The site on the YjcQ protein from Bacillota poses a problem of mixed chemistry. Its helices and loops present basic side chains in one region and a string of carboxylates in another, with aliphatic and aromatic groups between them. A binder has to cover the nonpolar surface without leaving buried charges unpaired. The binder here is an antibody Fv. All structures and outcomes below come from a computed model and remain unconfirmed by measurement.

Target: MEEFRTIYRILKILREAMEYEEFDTAAISPDTLDISKPKWEQLMAMLVKNGYIEGVTVIPLLGRPAGIKLSHPRITLKGLEYLQENSMMKKAANLAKGIADII

Starting design: VH: EVQLVQSGAEVKKPGSSVKVSCKASGGTEESYRFSWVRQAPGQGLEWMGVISLRRSNRNYAQKFQGRVTITADESTSTAYMELSSLRSEDTAVYYCARTDLDYDPGALGYWGQGTLVTVSS VL: NFMLTQPHSVSESPGKTVTISCTRSSGRYFIIFIQWYQQRPGSAPTTVIYESKERMSGVPDRFSGSIDSSSNSASLTISGLKTEDEADYYCQSIDYYSNHTVFGGGTKLTVL

Folding the sequences together gives this model.
Amino acid sequence: MEEFRTIYRILKILREAMEYEEFDTAAISPDTLDISKPKWEQLMAMLVKNGYIEGVTVIPLLGRPAGIKLSHPRITLKGLEYLQENSMMKKAANLAKGIADII
Amino acid sequence: EVQLVQSGAEVKKPGSSVKVSCKASGGTEESYRFSWVRQAPGQGLEWMGVISLRRSNRNYAQKFQGRVTITADESTSTAYMELSSLRSEDTAVYYCARTDLDYDPGALGYWGQGTLVTVSS
Amino acid sequence: NFMLTQPHSVSESPGKTVTISCTRSSGRYFIIFIQWYQQRPGSAPTTVIYESKERMSGVPDRFSGSIDSSSNSASLTISGLKTEDEADYYCQSIDYYSNHTVFGGGTKLTVL
């Protein structure tokens, strides 16, 4: 699913950004993620609302998806747990692929 | 596995154009990016531009803006790079590379075999 | 865009360990992700490390990548050097603002 791959990428970038006091927030922009701005706004709003990220302000807009302001975007513990679980799934998928290549 | 196969070597005269193709096959991803990178003899790698396969978004290095056109055909999983107004300094091996969407957009995961373009009078 | 600086060449004996550096030019922004490519003479590049620390499938464990945030640099470390490791190595990152790819100048590794 393309949406979950985009979410995974956002969280990976923010995890790496933990090494720095600040980073180039363009790294999680819709252009960098290669998705439309409306989809990006909805995904960012979902991530904030569900506690996967913080430092992002959701701005209510009349008759459209909420606007997004990136203040100091950062990953939360819940976001890190998500990455841990999905990293294990990705490793399991790679193992299955490696077995198929051998057979 | 993912394979990128490029069109054959070309010999061109100054002032002409060249169009190199790159066909992707294999793998499970249906959407990804093609990047074009060239290497002049004895020189390093030089990025030329990128196109998103599905969205057809494109971005060019400033040096090539106005001379390069990158296109893609989603139905055949093929990217094209056309370089116009060729000069002798455009003699190089031209590589395509592929980036899947679940990786960093800079991660050139898979590389074509390269296409030598020689510009001589 | 920024620049990535690599040493022109490094050399080391078989069985030893070598580290190839990649330093981002001055500025406010840090290296988030960096890639490493190997190019043997006459061959296309191949990807060794992506996203700073992840090995591509089939790359031996003796290849590793790291980031040093204090110096805004990255390193490729090759332990247990083999003669087959003799190649040119390129680091690469993306300028997220422009979405332009930036390559380092390349490092020739000689195994003697």

Numbering is sequential along each chain, with no antibody scheme applied. Binder residues carry HC (heavy chain) or LC (light chain), and the rest belong to the target. At the start, CDR-H2 gathers around D34, CDR-H3 meets R5, R9 and T32, CDR-L1 lies along the stretch from I13 to D24, and CDR-L3 covers A26, A27 and T32.

## Step 1

According to the prediction, HC Y103G/LC I31F makes the binder better at holding the target. Both positions keep their backbone hydrogen bonds, HC G103 to R9 and LC F31 to Y20. Nearby, LC I32 gains contact with A17, LC S69 bonds to the E19 backbone, and LC D95 no longer sits close to the like charge of D24. These gains may outweigh the contacts lost at R5 and T32. Both replacements are carried forward.

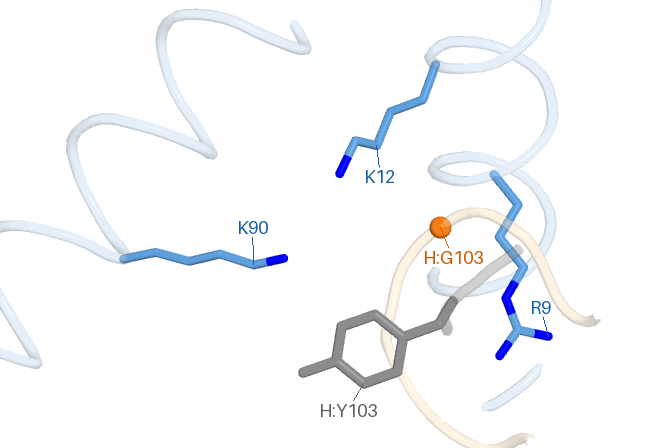
HC Y103G beside R9, K12 and K90, with the old side chain gray, the new residue orange and target residues blue. These views use one predicted model apiece and draw its polar contacts as dashes; the text goes by what most predictions agree on, which may be fewer bonds.

## Step 2

Grafting LC F30I/F33N onto the best design so far greatly loosens its predicted grip. Beforehand, LC F30 rests against Y20 and LC F33 covers K12, I13 and E16. The variant cannot be placed reliably on the target, so its contacts are unknown. Losing the rings, especially for a small polar amide beside I13, is a plausible cause. The pair is dropped.

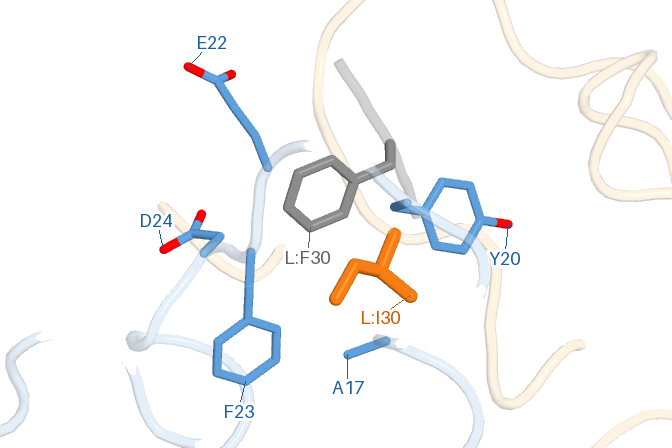
LC F30I with Y20, E22, F23 and D24.

## Step 3

On this prediction, HC E30S/LC F30T/LC N99Q would make binding stronger. Where LC N99 only grazes D31 and T32, LC Q99, one methylene longer, lies against D31 and hydrogen-bonds to T32. LC T30 still meets Y20, and HC position 30 has no lasting contact in either form. The extra reach of glutamine is the likeliest explanation, though it is not isolated. All three are kept.

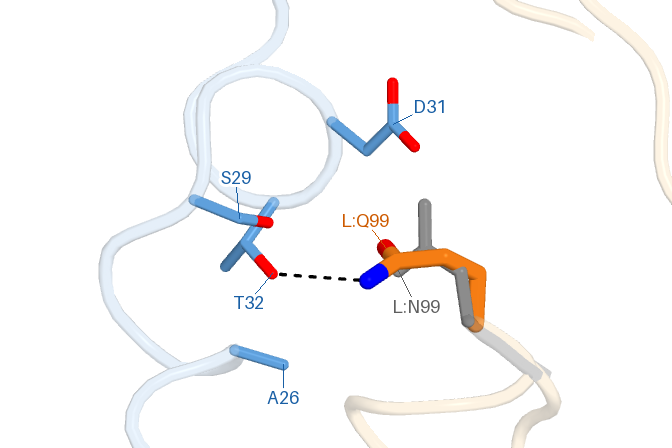
LC N99Q near S29, D31 and T32.

## Step 4

HC R33K/S52N is predicted to leave the binder about as good at holding the target. HC R33 bonds to the backbone of D31 and T32, whereas HC K33 forms a salt bridge with D34. HC N52 preserves the serine's hydrogen bond to D34. One set of polar contacts seems to stand in for another, and neither replacement is adopted.

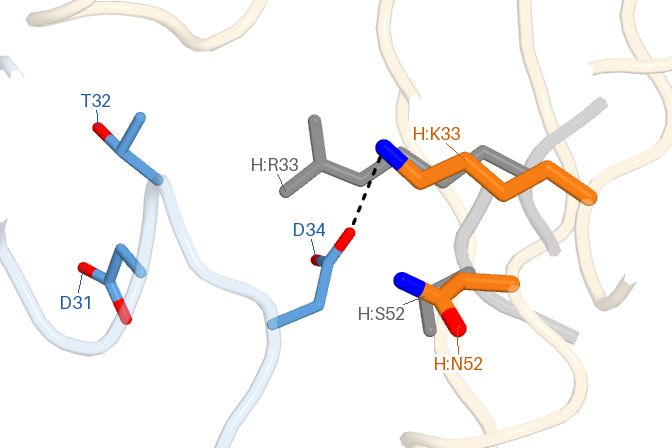
HC R33K/S52N with D31, T32 and D34.

## Step 5

Adding HC S52K/LC Q99Y to the best design so far sharply weakens its modelled grip. HC K52 gives up the hydrogen bond to D34 for one to the D31 backbone, and HC R55 leaves I35. LC Y99 adds a bond to S29 while staying on D31 and T32, so extra contacts are no guarantee of a better fit. Either larger side chain may sit awkwardly on this stretch. Both are discarded.

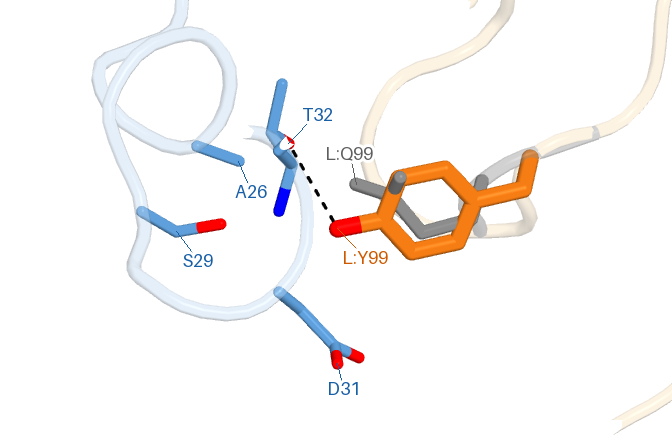
LC Q99Y beside S29, D31 and T32.

## Step 6

By this calculation, HC R54S/HC D102T/LC E51Y would make binding weaker. Each replacement removes ion pairing: HC R54 with E2, HC D102 with R5, and LC E51 with R9 and K12. In exchange, HC S54 bonds to the D34 backbone and LC Y51 leans on K12, while HC T102 finds no regular partner. Neutral contacts appear to be poor substitutes here, and the set is dropped.

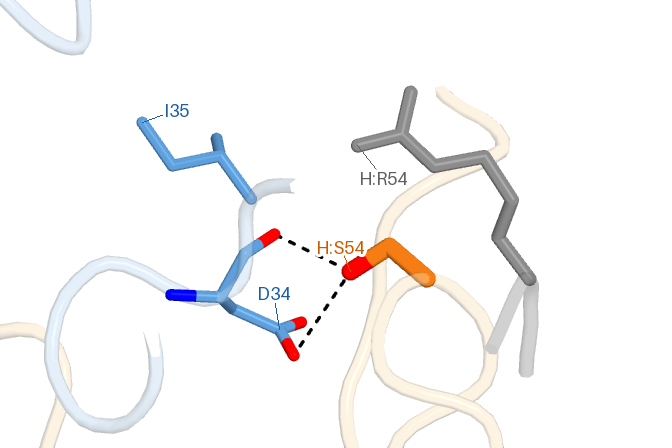
HC R54S near D34 and I35, with the old binder laid onto the new pose.

## Step 7

According to the prediction, LC Y96F/Q99R makes the binder much worse at holding the target. LC F96 covers A26, A27 and T32 just as the tyrosine does. LC R99 stays against D31 but loses the hydrogen bond to T32 and gains no salt bridge. That casts more suspicion on the arginine, without proving it responsible. Neither is kept.

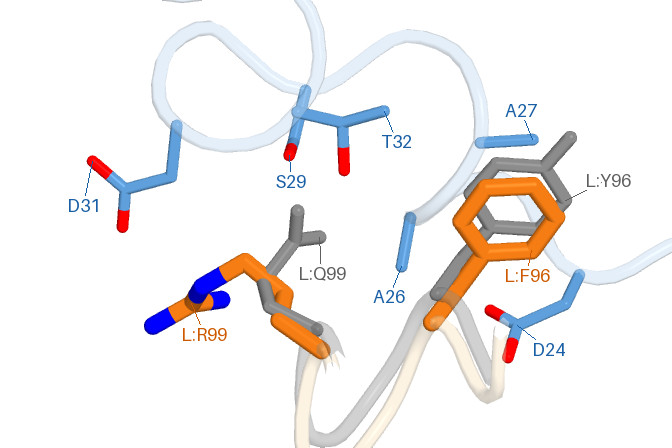
LC Y96F/Q99R with A26, A27, D31 and T32.

## Step 8

Grafting HC R55Y/LC F33L onto the best design so far loosens its computed grip by a wide margin. HC Y55 still lies against D34 and I35 but cannot reproduce the arginine's salt bridge to D34. LC L33 reaches only E16, where the ring also covers K12 and I13. The lost charge, the lost coverage or both could account for the fall. The pair is set aside.

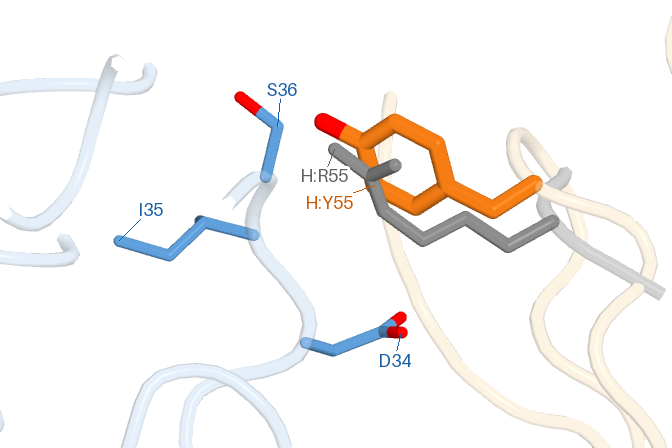
HC R55Y beside D34, I35 and S36.

## Step 9

On this prediction, HC R33F/LC R28K would leave binding much the same. HC F33 keeps contact with D34 but lacks the arginine's bonds to the D31 and T32 backbone. LC K28 merely brushes E22, the former salt-bridge partner. Those interactions may be dispensable, or offset by a salt bridge gained between HC D102 and K90. The best design so far is unchanged.

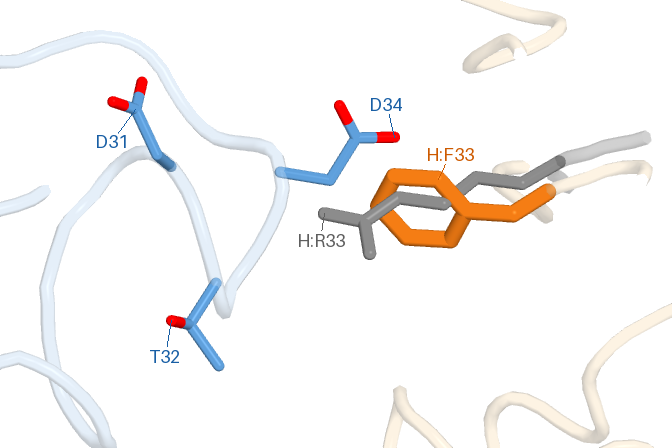
HC R33F near D31, T32 and D34.

## Step 10

With HC R33K/LC Y96L, the binder is predicted to hold the target about equally well. HC K33 rests on D34 without the backbone bonds. LC L96 keeps A26 and A27 and trades T32 for D24, which suggests that the alanine methyl groups accept an aliphatic partner as well as a ring. These replacements are not carried forward.

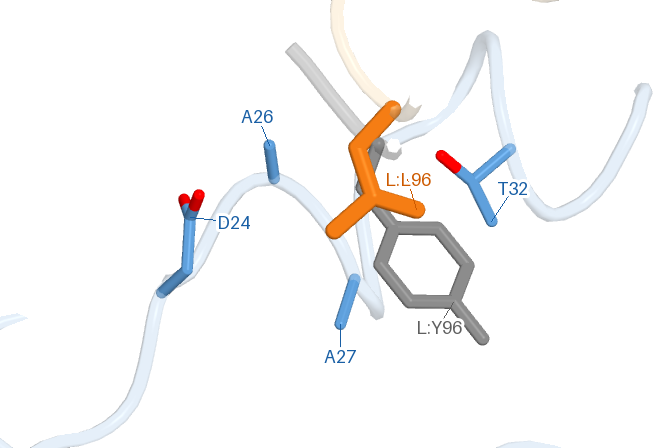
LC Y96L with D24, A26, A27 and T32.

## Step 11

Putting LC T30M/Q99Y into the best design so far loosens its predicted grip. LC M30 meets Y20 as the threonine does. LC Y99 touches T32 but loses both the glutamine's hydrogen bond there and its contact with D31. The visible losses point toward the tyrosine, and the pair is dropped.

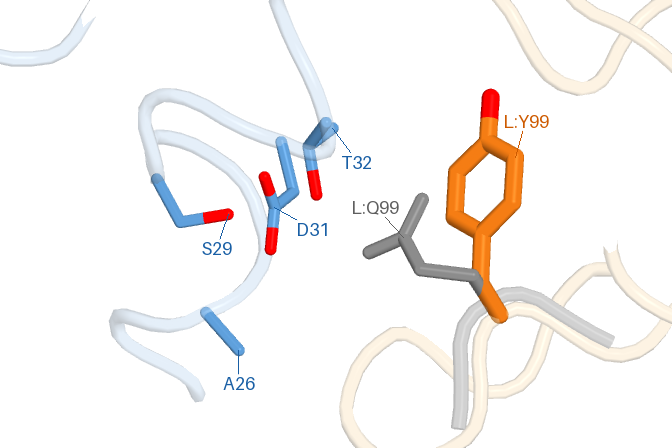
LC Q99Y near A26, D31 and T32.

## Step 12

As modelled, LC R28Y/Q99Y would make binding far weaker. LC Y28 loses the salt bridge to E22 and settles on nothing else. LC Y99 lies over D31 and T32, but its hydrogen bond goes to S29. Farther away, CDR-H3 loses contacts with R5 and R9. Tyrosine at LC position 99 now accompanies a decline with three different companions, suggesting a poor fit. Neither replacement stays.

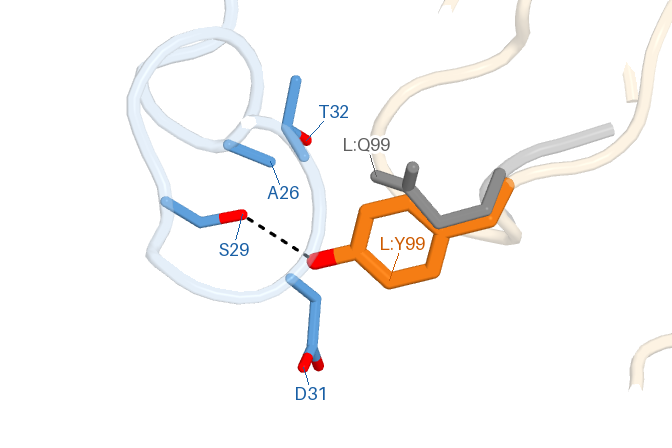
LC Q99Y with A26, S29, D31 and T32.

## Step 13

According to the prediction, LC I32F/E51I makes the binder worse at holding the target. LC I32 nestles among I13, E16, A17 and F23, whereas LC F32 only skims Y20, perhaps because the ring does not fit the same space. LC I51 touches K12 but forfeits the salt bridges to R9 and K12. Either loss could matter, and both replacements are discarded.

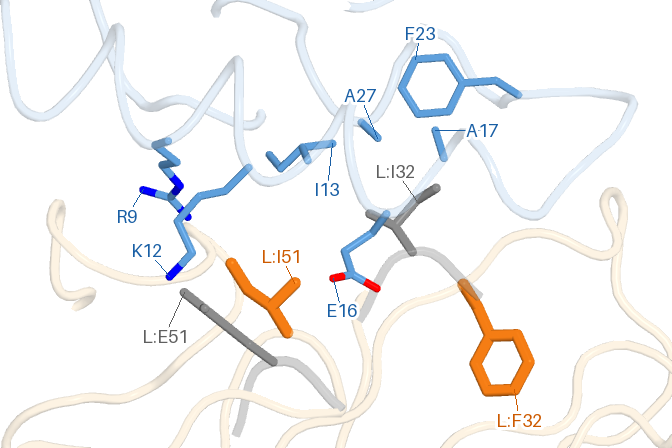
LC I32F/E51I beside R9, K12, I13, E16, A17 and F23.

## Step 14

Grafting LC I32F/Q99N onto the best design so far weakens its expected grip. LC F32 again leaves the patch around I13 and hardly reaches Y20. The shorter LC N99 bonds to the D31 backbone and lets go of T32. With LC E51 intact this time, the case against the phenylalanine grows, though the asparagine may contribute. The pair is not kept.

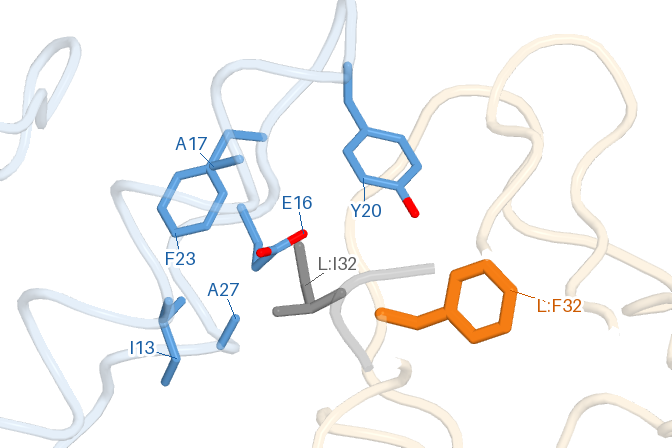
LC I32F with I13, A17, Y20 and F23.

## Step 15

On this prediction, HC R33Y/LC I32F would make binding weaker. HC Y33 hydrogen-bonds to D34 in place of the D31 and T32 backbone. LC F32 rests on Y20, and LC F31 takes over I13, E16 and A17 while losing its backbone bond to Y20. LC I32F is common to three successive declines, so it is the likelier cause. Both are dropped.

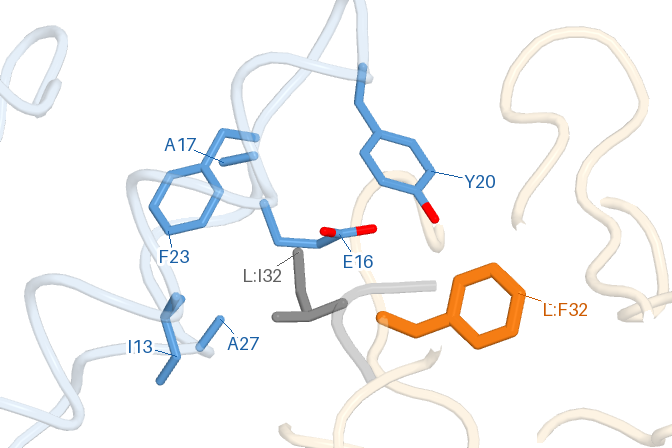
LC I32F near I13, E16, A17 and Y20.

## Step 16

LC Y29R/F33Y is predicted to make the binder better at holding the target. LC R29 leaves D24 and only brushes Y20 and E22. LC Y33 keeps I13 but no longer covers K12 or E16. These local contacts do not explain the gain. A wider resettling may: HC R54 gains D34, HC R55 gains P30 and D31, and LC F31 exchanges its backbone bond for a seat on I13, E16, A17 and Y20. Both replacements are carried forward.

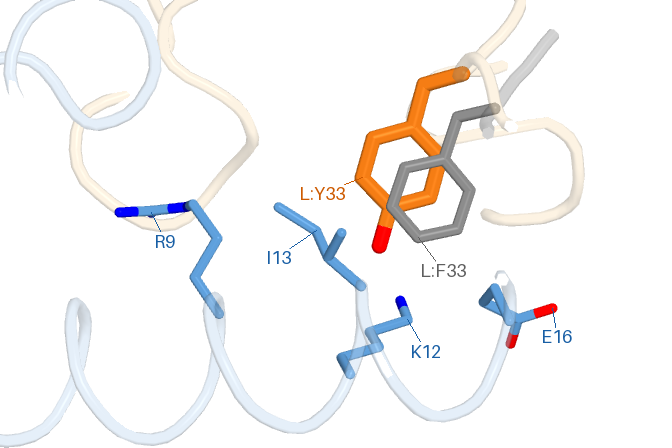
LC F33Y beside R9, K12, I13 and E16.

## Step 17

Adding HC R33K/LC F31Y to the best design so far loosens its modelled grip. HC R33 now forms a salt bridge with D34, which HC K33 reduces to simple contact. LC Y31 covers the same residues as the phenylalanine, but LC S69 loses its hold on E19. Since the lysine appears tolerated in steps 4 and 10, the cost may come from a hydroxyl on a largely nonpolar patch, or from the arginine's changed role. Neither is adopted.

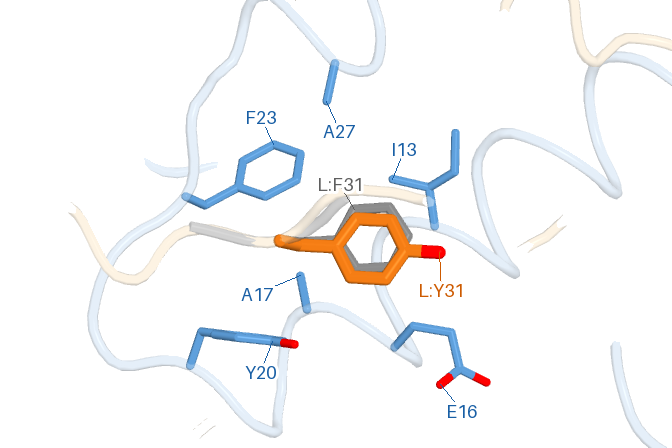
LC F31Y with I13, E16, A17 and Y20.

## Step 18

By this calculation, HC R33Y/LC Q99D would make binding far weaker. HC Y33 turns the salt bridge with D34 into a neutral hydrogen bond. LC D99 scarcely reaches D31 and T32, both of which the glutamine engages, and HC contacts with P30, D31 and L33 also disappear. Removing a positive charge and adding a negative one probably suits this acidic stretch poorly. The pair is dropped.

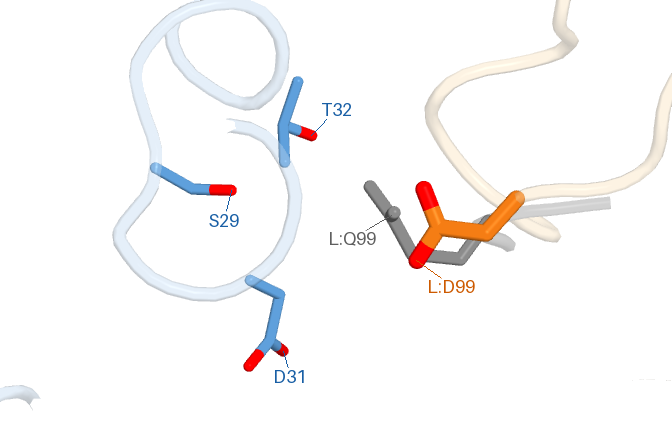
LC Q99D near S29, D31 and T32.

## The final design

The best design overall comes from step 16 and carries HC E30S/Y103G and LC Y29R/F30T/I31F/F33Y/N99Q. Its predicted binding is far better than that of the starting design, and its interface is modelled with confidence.

Final design: VH: EVQLVQSGAEVKKPGSSVKVSCKASGGTESSYRFSWVRQAPGQGLEWMGVISLRRSNRNYAQKFQGRVTITADESTSTAYMELSSLRSEDTAVYYCARTDLDGDPGALGYWGQGTLVTVSS VL: NFMLTQPHSVSESPGKTVTISCTRSSGRRTFIYIQWYQQRPGSAPTTVIYESKERMSGVPDRFSGSIDSSSNSASLTISGLKTEDEADYYCQSIDYYSQHTVFGGGTKLTVL

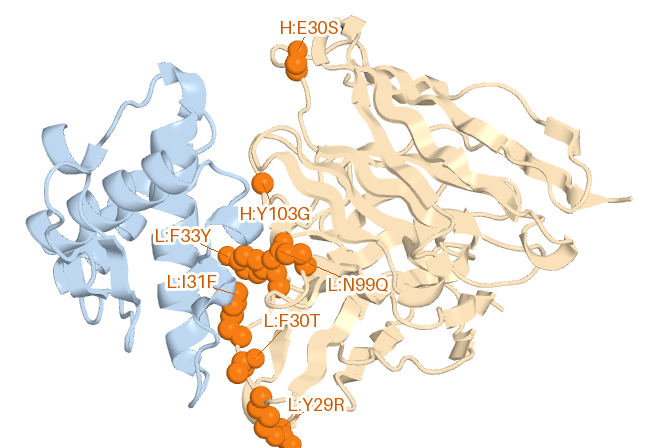
The whole final complex, with the target pale blue, the binder pale orange and side chains that differ from the start as orange spheres.

## What this target wants

Every step changes several residues, so preferences at single positions are inferences. The predictions favor matching the target's charges region by region. Arginines at HC 33, 54 and 55 face D34, E2 and D31, supported by hydrogen bonds from the small polar HC S52 and HC N57. Carboxylates face the basic helix, with HC D102 on R5 and LC E51 and LC E54 on K12.

On the nonpolar surface, the predictions favor phenylalanine at LC 31 over I13, A17 and Y20, an aromatic ring at LC 33 against I13, and a hydrophobic side chain at LC 96 over A26 and A27. At LC 99 they favor glutamine, a neutral amide long enough to lie on D31 and bond to T32. HC 103 binds through its backbone, and glycine suffices there.

The choices to avoid are those that accompany weaker predicted binding: phenylalanine in place of LC I32, asparagine or leucine at LC 33, tyrosine at HC 33, and tyrosine or a charged residue at LC 99. The same holds for trading away the charges at HC 54, HC 55, HC 102 and LC 51, even when the neutral replacement still touches the target.